# An antibody Fv against a nonstructural protein

## The starting interface

The target is a nonstructural protein, possibly a single domain of it, and the binder is an antibody Fv. All structures and binding effects here are model predictions, and experiments might show something different.

Target sequence: MTQTLYSIYDSVSQLHTAPAPFVNEATAIRSFANLINNDDSPYAINYRDYSLFRIGEWKDSAGTVTPFPAPEFVVSGRDVLQRGDEEDVRNSI

Starting design: VH: EVKLVESGGGLVQPGGSLSLSCAASGFTFSNYRMTWVRQPPGKALEWLALILSPKLGSTTEYSASVKGRFTISRDNSQSILYLQMNALRAEDSATYYCTREDYFIKTFAYWGQGTTLTVSS VL: DIQMTQSPASLSVSVGETVTITCRATKNISYGVAWYQQKQGRSPQLLVYAASKLVDGVPSRFSGSGSGTQFSLRINSLQSEDFGNYYCQHDYSRPETFGGGTKLEIK

The predicted pose of the binder on its target:
């Protein structure tokens, strides 16, 4: 099986997280959005600093990684944040 | 190399309509939110509208100054951003820019050359 | 929406002088400020991001500073090509609004 590897880039540290494989991009975006929108997640507090990238492919049958020529931007934390009433409730404490 | 080219500006009477376009190249257009910014002659830059990527439902937001009159849209197959402008007023006279963020640095790094709208009677 | 109050609105100065332009946000925006230069008839060009980080190729006489609600752009030893308009912008939240601008003119 070949899966795409995704990492989260932190613009403050200028580092990517360790990459994780996903079966498709929609599941990677969902996972990232859940991290951004989970009030208990450190990603939720500083969501503006994080972006999701795709960096290569993982083949589990061979144990091999094939990198892309460069990391490819997928989505930003600012753009996956749910806004409005939920944000107001968080800020009211 | 990221490139943005605006077109469609011109002279329009008050109450008129005009559609601007922005041709994008050098990046995967459908991955990015896109933003329109305008600048009246001799005045400050004004954020106008954004449209999110289709991966996030192409959701739009507008400044209060244009909400209800302007419509941002995108053609992801042709890599073109649009701004439909209706009910134009003299204060809409400006140079209009499309712009894109660089997400490594979190700011608007890429700008087109602009296209100019003049609204006069 | 977050408002950015930029000052001064204009400066008339000579080549070789040092200038400071300031920007105040209505809300704590951490380091979420960018600075742009715009020459007559041209589109804006990014100089500084994250309040203090210089874009590659921008001369080292430019420096940004600040955090929270107060931010500054400093230009040491002003050169003739530095005259034009300067804008701050926040990238903290949507909409990413701009300051009112500073026109930097030769005395």
């Amino acid at each position: 099986m070949t899966q795409t590897l995704y990492s989260i880039y932190d613009s403050v540290s200028q580092l990517h997280t360790a990459p994780a494989p996903f079966v498709n991009e929609a599941t990677a975006i969902r996972s990232f959005a859940n991290l951004i929108n989970n009030d208990d997640s450190p990603y939720a507090i500083n969501y503006r600093d994080y972006s999701l990238f795709r960096i290569g492919e993982w083949k589990d049958s061979a144990g091999t990684v094939t990198p892309f020529p460069a990391p490819e931007f997928v989505v930003s934390g600012r753009d996956v944040l749910q806004r409005g009433d939920e944000e107001d409730v968080r800020n009211s404490i | 190399e990221v490139k943005l080219v605006e077109s469609g500006g011109g002279l329009v009477q008050p109450g008129g309509s005009l559609s601007l376009s922005c041709a994008a190249s050098g990046f995967t257009f459908s991955n990015y939110r896109m933003t329109w910014v305008r600048q009246p002659p001799g005045k400050a830059l004004e954020w106008l509208a954004l449209i999110l990527s289709p991966k996030l439902g192409s959701t739009t937001e507008y400044s209060a100054s244009v909400k209800g009159r302007f419509t941002i849209s995108r053609d992801n197959s042709q890599s073109i951003l649009y701004l439909q402008m209706n009910a134009l007023r003299a204060e809409d006279s400006a140079t209009y820019y499309c712009t894109r963020e660089d997400y490594f640095i979190k700011t608007f790094a890429y700008w087109g050359q602009g296209t100019t709208l003049t609204v006069s009677s | 929406d977050i408002q950015m109050t930029q000052s001064p609105a204009s400066l008339s100065v000579s080549v070789g002088e040092t200038v400071t332009i300031t920007c105040r946000a209505t809300k704590n925006i951490s380091y979420g400020v960018a600075w742009y230069q715009q020459k007559q008839g041209r589109s804006p060009q990014l100089l500084v991001y994250a309040a203090s980080k210089l874009v590659d190729g921008v001369p080292s006489r430019f420096s940004g500073s600040g955090s929270g609600t107060q931010f500054s752009l400093r230009i040491n030893s002003l050169q003739s090509e530095d005259f034009g308009n300067y804008y701050c912008q926040h990238d903290y939240s949507r909409p990413e609004t701009f300051g009112g601008g500073t026109k930097l003119e030769i005395k």

Numbering runs sequentially along each chain, without an antibody numbering scheme. Binder residues are marked heavy or light, and unmarked residues belong to the target.

The Fv meets two kinds of surface. On the target's strands, heavy Y32 and Y103 rest against F73, and heavy F104 lies on Y9 and F53. The helices present charges: R78 pairs with heavy E101 and light E96, D79 with heavy R33 and light R94, D49 with heavy K106, and E25 with heavy K55. Each round mutates the best design so far, the incumbent, and is compared with it.

## Around F73, R78 and D79

Round 1 tests heavy Y32W, replacing a CDR-H1 tyrosine that packs against F73. The predicted effect is negative. Tryptophan still contacts F73, and heavy Y103 now reaches Y9, so the contacts do not explain the decline. The starting design remains the incumbent.

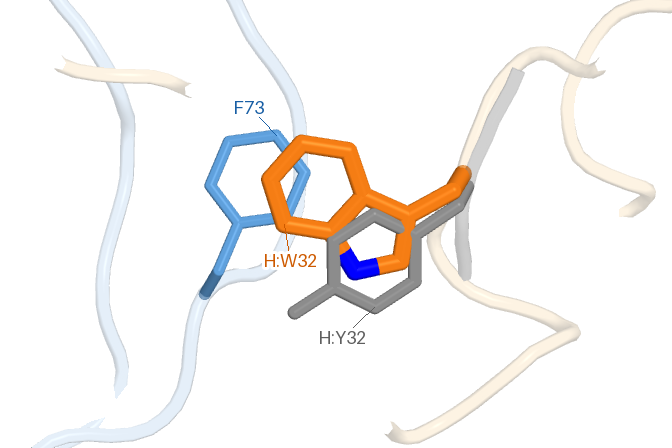
Heavy Y32W beside F73, with the old side chain in gray, the new one in orange and target residues in blue. Dashes in these pictures mark polar contacts in a single prediction; the discussion ignores those that don't recur across predictions.

Round 2 combines heavy L56E with light Y49W/R94D. Heavy L56 in CDR-H2 lies against V75, D79 and V80, light R94 in CDR-L3 forms a salt bridge with D79 while sitting near R83, and the framework residue light Y49 has no stable contact. Predicted binding is far weaker, and the set is dropped. The model cannot place the variant with confidence. Two new carboxylates near D79 could repel it, and one also replaces a hydrophobic contact, but the individual effects cannot be separated.

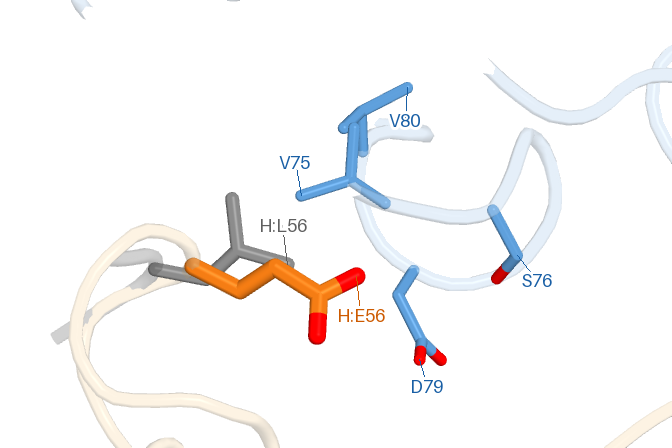
Heavy L56E, overlaid on the incumbent's pose, with V75, S76, D79 and V80.

In round 3, heavy L52M alters a CDR-H2 residue touching D79, and light D91Y alters a CDR-L3 residue whose backbone hydrogen-bonds to R78. The pair is expected to reduce affinity sharply and is not kept. No reliable binding mode emerges. A bulky ring in place of an acid may fit poorly beside R78, although the methionine could also contribute.

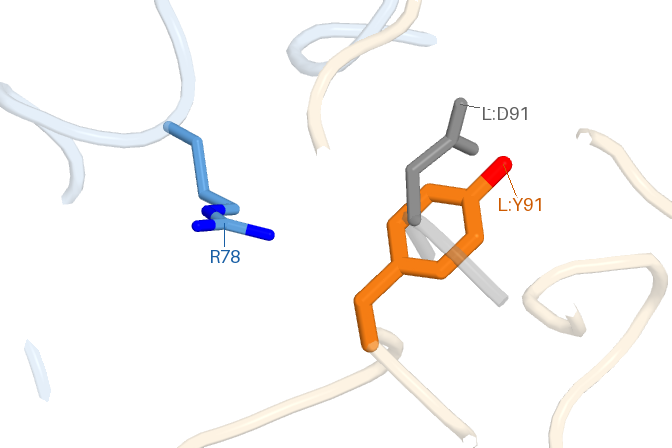
Light D91Y with R78.

Round 4 introduces heavy R33K/E101D and light Y49F. Heavy R33 bridges to D79 close to the like-charged R78, heavy E101 in CDR-H3 bridges to R78, and light Y49 lacks a lasting contact. Predicted binding is weaker, so the incumbent stands. The variant's placement is uncertain. Both heavy mutations preserve charge while shortening the side chain, which suggests that reach and geometry matter to these salt bridges.

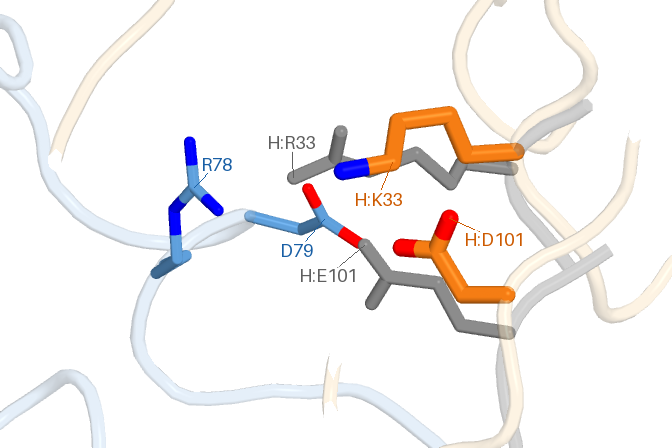
Heavy R33K/E101D with R78 and D79.

## The R48–D49 helix and the light-chain loops

Round 5 makes heavy L52I/K106N and light K53R. Heavy L52 contacts D79, heavy K106 in CDR-H3 pairs with D49, and light K53 in CDR-L2 has no consistent partner. The predicted effect is positive, and all three mutations enter the incumbent.

The Fv shifts on the target. Heavy I52 still touches D79, while heavy N106 exchanges the salt bridge for a hydrogen bond to the R48 backbone. Light R53 hydrogen-bonds to the V12 backbone and to Q14, against which it also packs. Heavy F104 gains a backbone hydrogen bond to Y9, light Y49 bonds to Q14, and light R94 no longer sits near R83. The wider polar network plausibly accounts for the gain, though no single mutation can be credited.

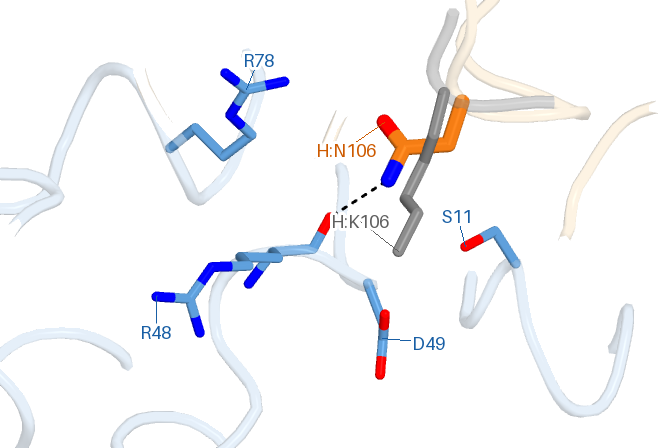
Heavy K106N with S11, R48, D49 and R78.

Round 6 tests light R94L alone, at a residue that in the shifted pose only grazes R78 and D85. Predicted binding is much weaker, and the arginine stays. The variant has no dependable pose. Such faint contacts do not explain so large a loss, but a positive charge may matter near the acidic D79 and D85 even without a steady pairing.

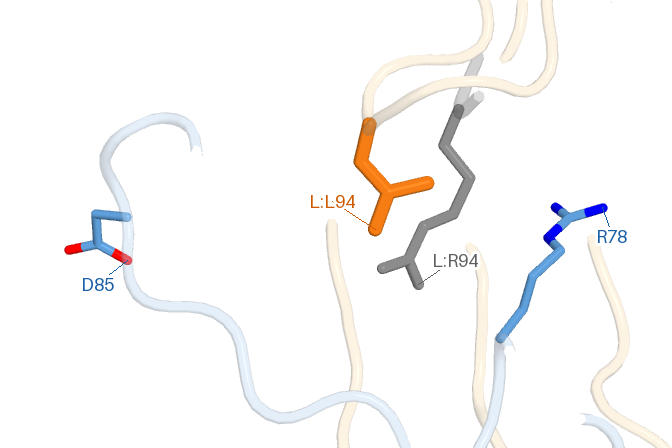
Light R94L with R78 and D85.

Round 7 introduces light G32Y in CDR-L1, where the glycine makes no regular contact. This mutation is expected to enhance affinity and is carried forward. The tyrosine packs against R48 and D49 and hydrogen-bonds to D49. Its neighbor light Y31 now touches V12 and also bonds to D49, and heavy N106 bonds to S11. The hydrogen bonds from light Y49 and R53 to Q14 disappear, as does that from heavy F104 to Y9. Tyrosine probably fills unused space, with a ring suited to lying along the arginine and a hydroxyl suited to the aspartate.

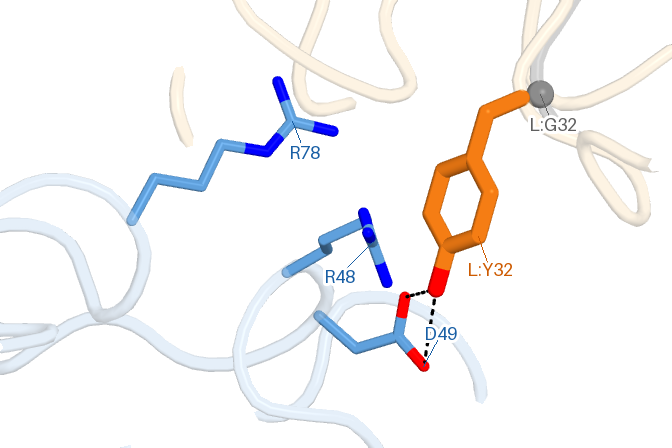
Light G32Y with R48, D49 and R78.

Round 8 applies light Y32E/R94H, changing the tyrosine on R48 and D49 and the arginine that again bridges to D79. The predicted effect is strongly negative, and neither is retained. The model finds no trustworthy arrangement for the complex. Glutamate removes the ring and brings negative charge toward D49, while histidine is shorter than arginine and mostly neutral. Either could be responsible, and every variant so far lacking light R94 has much weaker predicted binding.

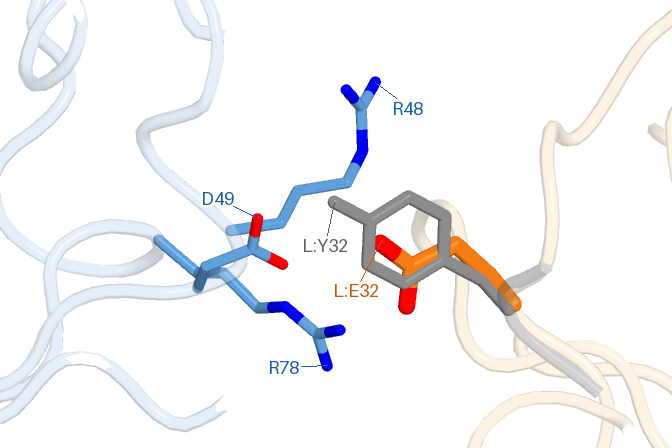
Light Y32E, overlaid on the incumbent's pose, with R48, D49 and R78.

Round 9 makes light Y92F in CDR-L3, where the tyrosine packs on R48 and bonds to it through the backbone. Predicted binding is essentially unchanged, and the incumbent is kept. Phenylalanine preserves both interactions, so the hydroxyl appears dispensable.

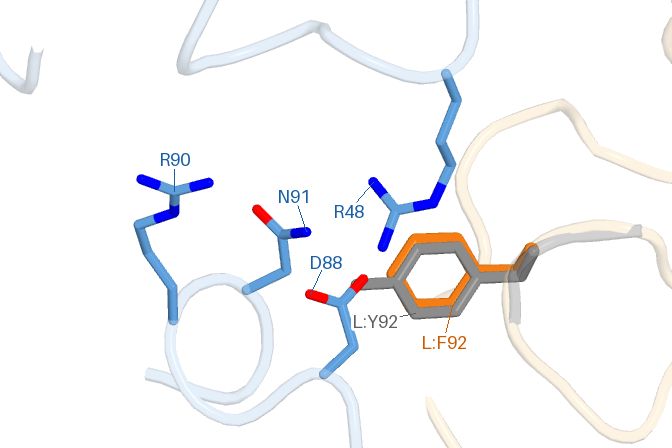
Light Y92F with R48, D88, R90 and N91.

## CDR-H2 and the edges of the site

Round 10 joins heavy I52E/L56F to light Y92F. Heavy I52 touches D79, heavy L56 covers V75, D79 and V80, and light Y92 engages R48. The combination is expected to reduce affinity greatly and is discarded.

Heavy E52 places a negative charge beside D79, and the salt bridge from light R94 to D79 is lost, along with the bond from heavy N106 to S11. Heavy F56 keeps the leucine's partners, light F92 adds contacts with R78 and E87, and light Y49 regains its bond to Q14. Since light Y92F was neutral alone, the heavy mutations are the likelier cause. Repulsion from D79 is the simplest reading, although crowding by heavy F56 is not excluded.

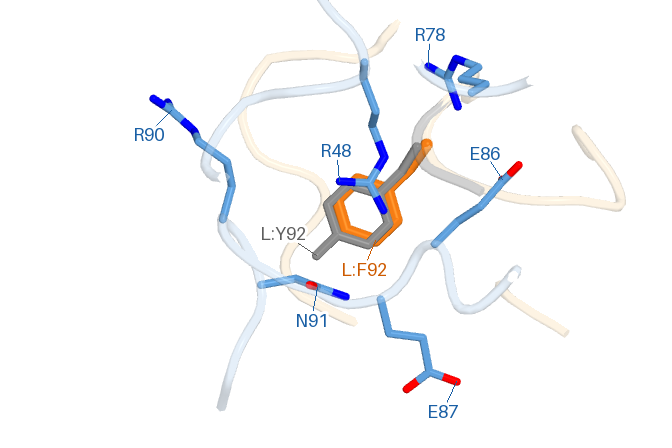
Light Y92F with R48, R78, E86, E87, R90 and N91.

Round 11 pairs heavy N31I with light D91S. Heavy N31 in CDR-H1 hydrogen-bonds to the F73 backbone, and the backbone of light D91 bonds to R78. Predicted binding is weaker, leaving the incumbent in place. Isoleucine packs on F73 but cannot supply the side-chain hydrogen bond. Serine keeps the bond to R78 but removes a negative charge, while light R94 ends up near the like-charged R78 and light S93 touches D85. The lost bond, the lost charge or both may explain the result.

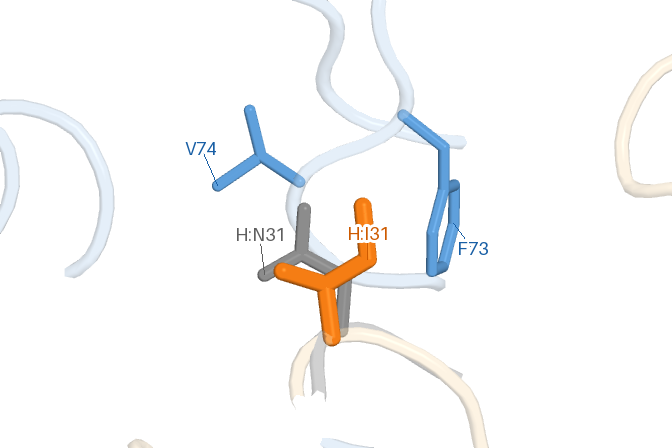
Heavy N31I with F73 and V74.

Round 12 tests light Y49F, at a framework tyrosine that only brushes Q14. The predicted effect is neutral, and the mutation is not adopted. Phenylalanine has no stable contact, while light S93 picks up one with D85. This tolerance points to the heavy mutations as the source of the loss in round 4, although the background differs.

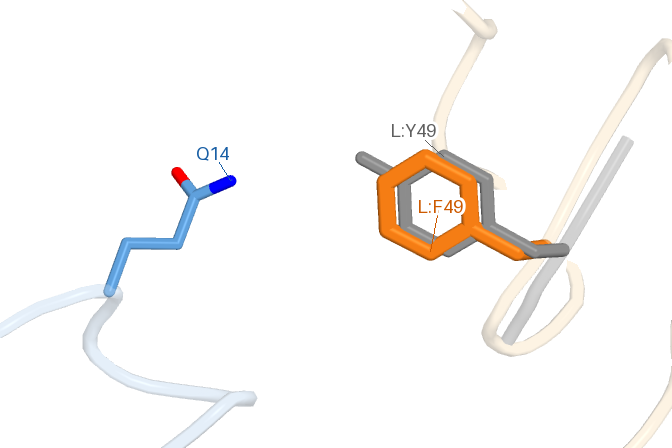
Light Y49F with Q14.

## CDR-H3, CDR-L3 and their neighbors

Round 13 replaces two tyrosines with heavy Y103P and light Y92V. The heavy tyrosine lies against F73 and S76, and the light one packs on R48 and bonds to it through the backbone. Predicted binding is stronger, and this variant becomes the incumbent.

Heavy P103 packs against both F53 and F73. Light V92 retains the backbone bond to R48 but now packs on E87 and V89. Heavy R33 gains a hydrogen bond to S76, and light D1 gains a backbone bond to E87 despite their like charges. Proline may stiffen CDR-H3 and nest between the rings, while the smaller valine may let the target's acidic loop approach. Their separate contributions are unknown.

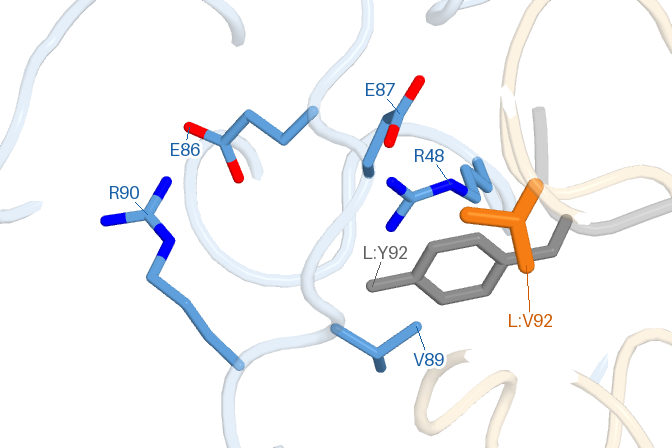
Light Y92V with R48, E86, E87, V89 and R90.

Round 14 makes heavy F104H, at the CDR-H3 ring resting on Y9 and F53. The mutation is expected to leave affinity about the same, so phenylalanine is kept. Histidine contacts the same residues, although heavy N106 loses its bond to S11. A flat ring seems sufficient here, even a more polar one.

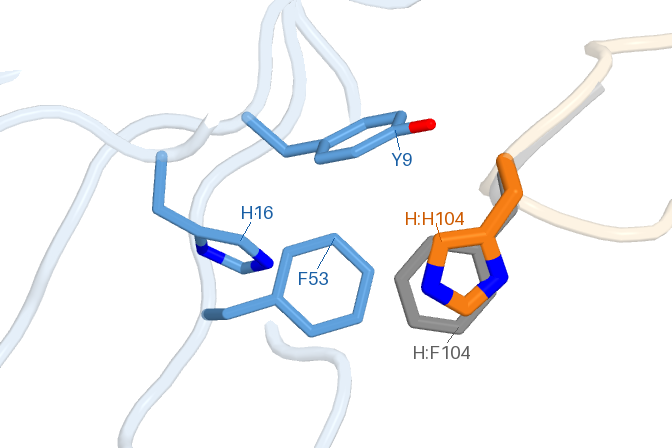
Heavy F104H with Y9, H16 and F53.

Round 15 combines heavy K55R/F104H with light D91E. Heavy K55 in CDR-H2 pairs with E25 and touches I29, heavy F104 lies on Y9 and F53, and light D91 bonds to R78 through its backbone. Predicted binding shows little change, and the incumbent holds. These interactions all persist, with heavy R55 also packing on E25 and V74. Light V92 and R94 gain contacts with R78, but heavy I52 and light R94 lose theirs with D79. Gains and losses may cancel, and the value of light R94 seems not to rest on that salt bridge alone.

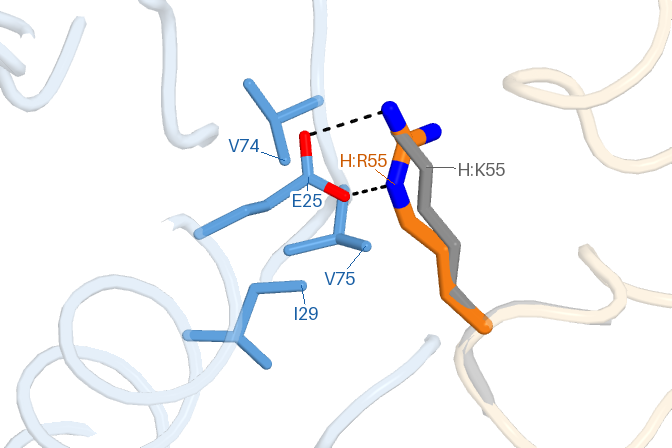
Heavy K55R with E25, I29, V74 and V75.

Round 16 tests heavy I52L, returning the residue that packs on D79 to its starting identity. The predicted effect is negligible, and isoleucine stays. Leucine makes only marginal contact with D79, so close packing here appears to matter little. The gain in round 5 therefore more likely came from heavy K106N, light K53R or both.

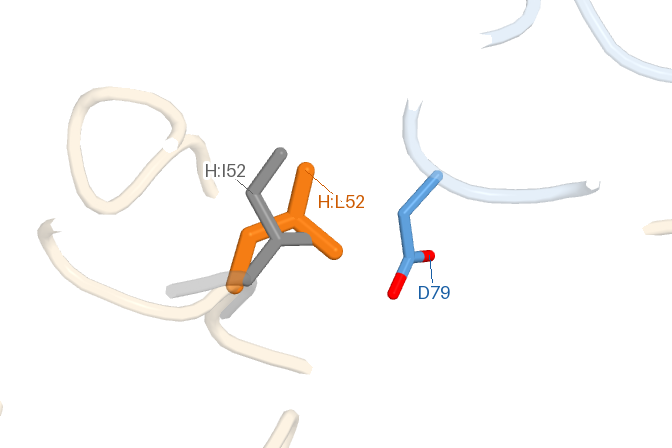
Heavy I52L with D79.

## The assembled interface

The best design is the one from round 13, carrying heavy L52I/Y103P/K106N and light G32Y/K53R/Y92V. Its interface is modelled with confidence, and its predicted binding is far stronger than that of the starting design. The light chain now also engages the acidic loop, with light K27 pairing with E87 and light R94 with D85.

Final design: VH: EVKLVESGGGLVQPGGSLSLSCAASGFTFSNYRMTWVRQPPGKALEWLALIISPKLGSTTEYSASVKGRFTISRDNSQSILYLQMNALRAEDSATYYCTREDPFINTFAYWGQGTTLTVSS VL: DIQMTQSPASLSVSVGETVTITCRATKNISYYVAWYQQKQGRSPQLLVYAASRLVDGVPSRFSGSGSGTQFSLRINSLQSEDFGNYYCQHDVSRPETFGGGTKLEIK

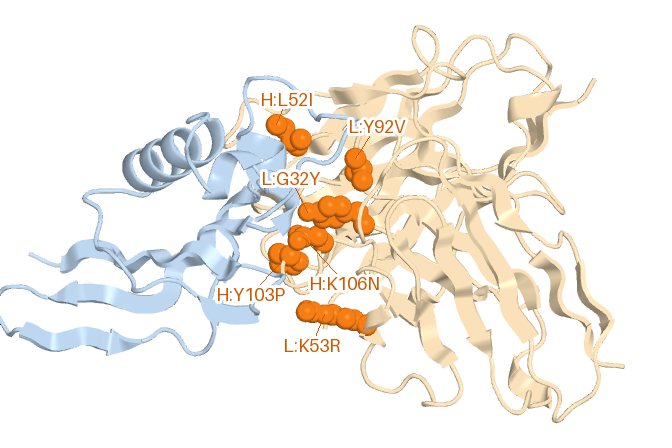
The whole final complex, with the target in pale blue, the binder in pale orange and side chains that differ from the start as orange spheres.

## What the target asks of a binder

Around R78 and D79, the predictions favor long, complementary charges: arginine at heavy 33 and light 94, and glutamate at heavy 101 and light 96, although light 96 was never varied. They also favor an acid at light 91, leucine or isoleucine at heavy 52, leucine at heavy 56, and a basic residue at heavy 55 facing E25.

Near R48 and D49, tyrosine at light 32 is the best-supported single gain. Asparagine at heavy 106 and arginine at light 53, favored as part of one set, bond to the target's backbone there and at S11 and V12. The aromatic patch of Y9, F53 and F73 suits a ring at heavy 104, tyrosine at heavy 32 and a hydrogen-bonding residue at heavy 31. Proline at heavy 103 is favored together with valine at light 92, which faces E87 and V89.

The predictions argue against replacing light R94 or enlarging heavy Y32 to tryptophan. On the less direct evidence of combined mutations, they also disfavor new acids facing D79 or D49, shorter partners for the central salt bridges, and a bulky ring at light 91.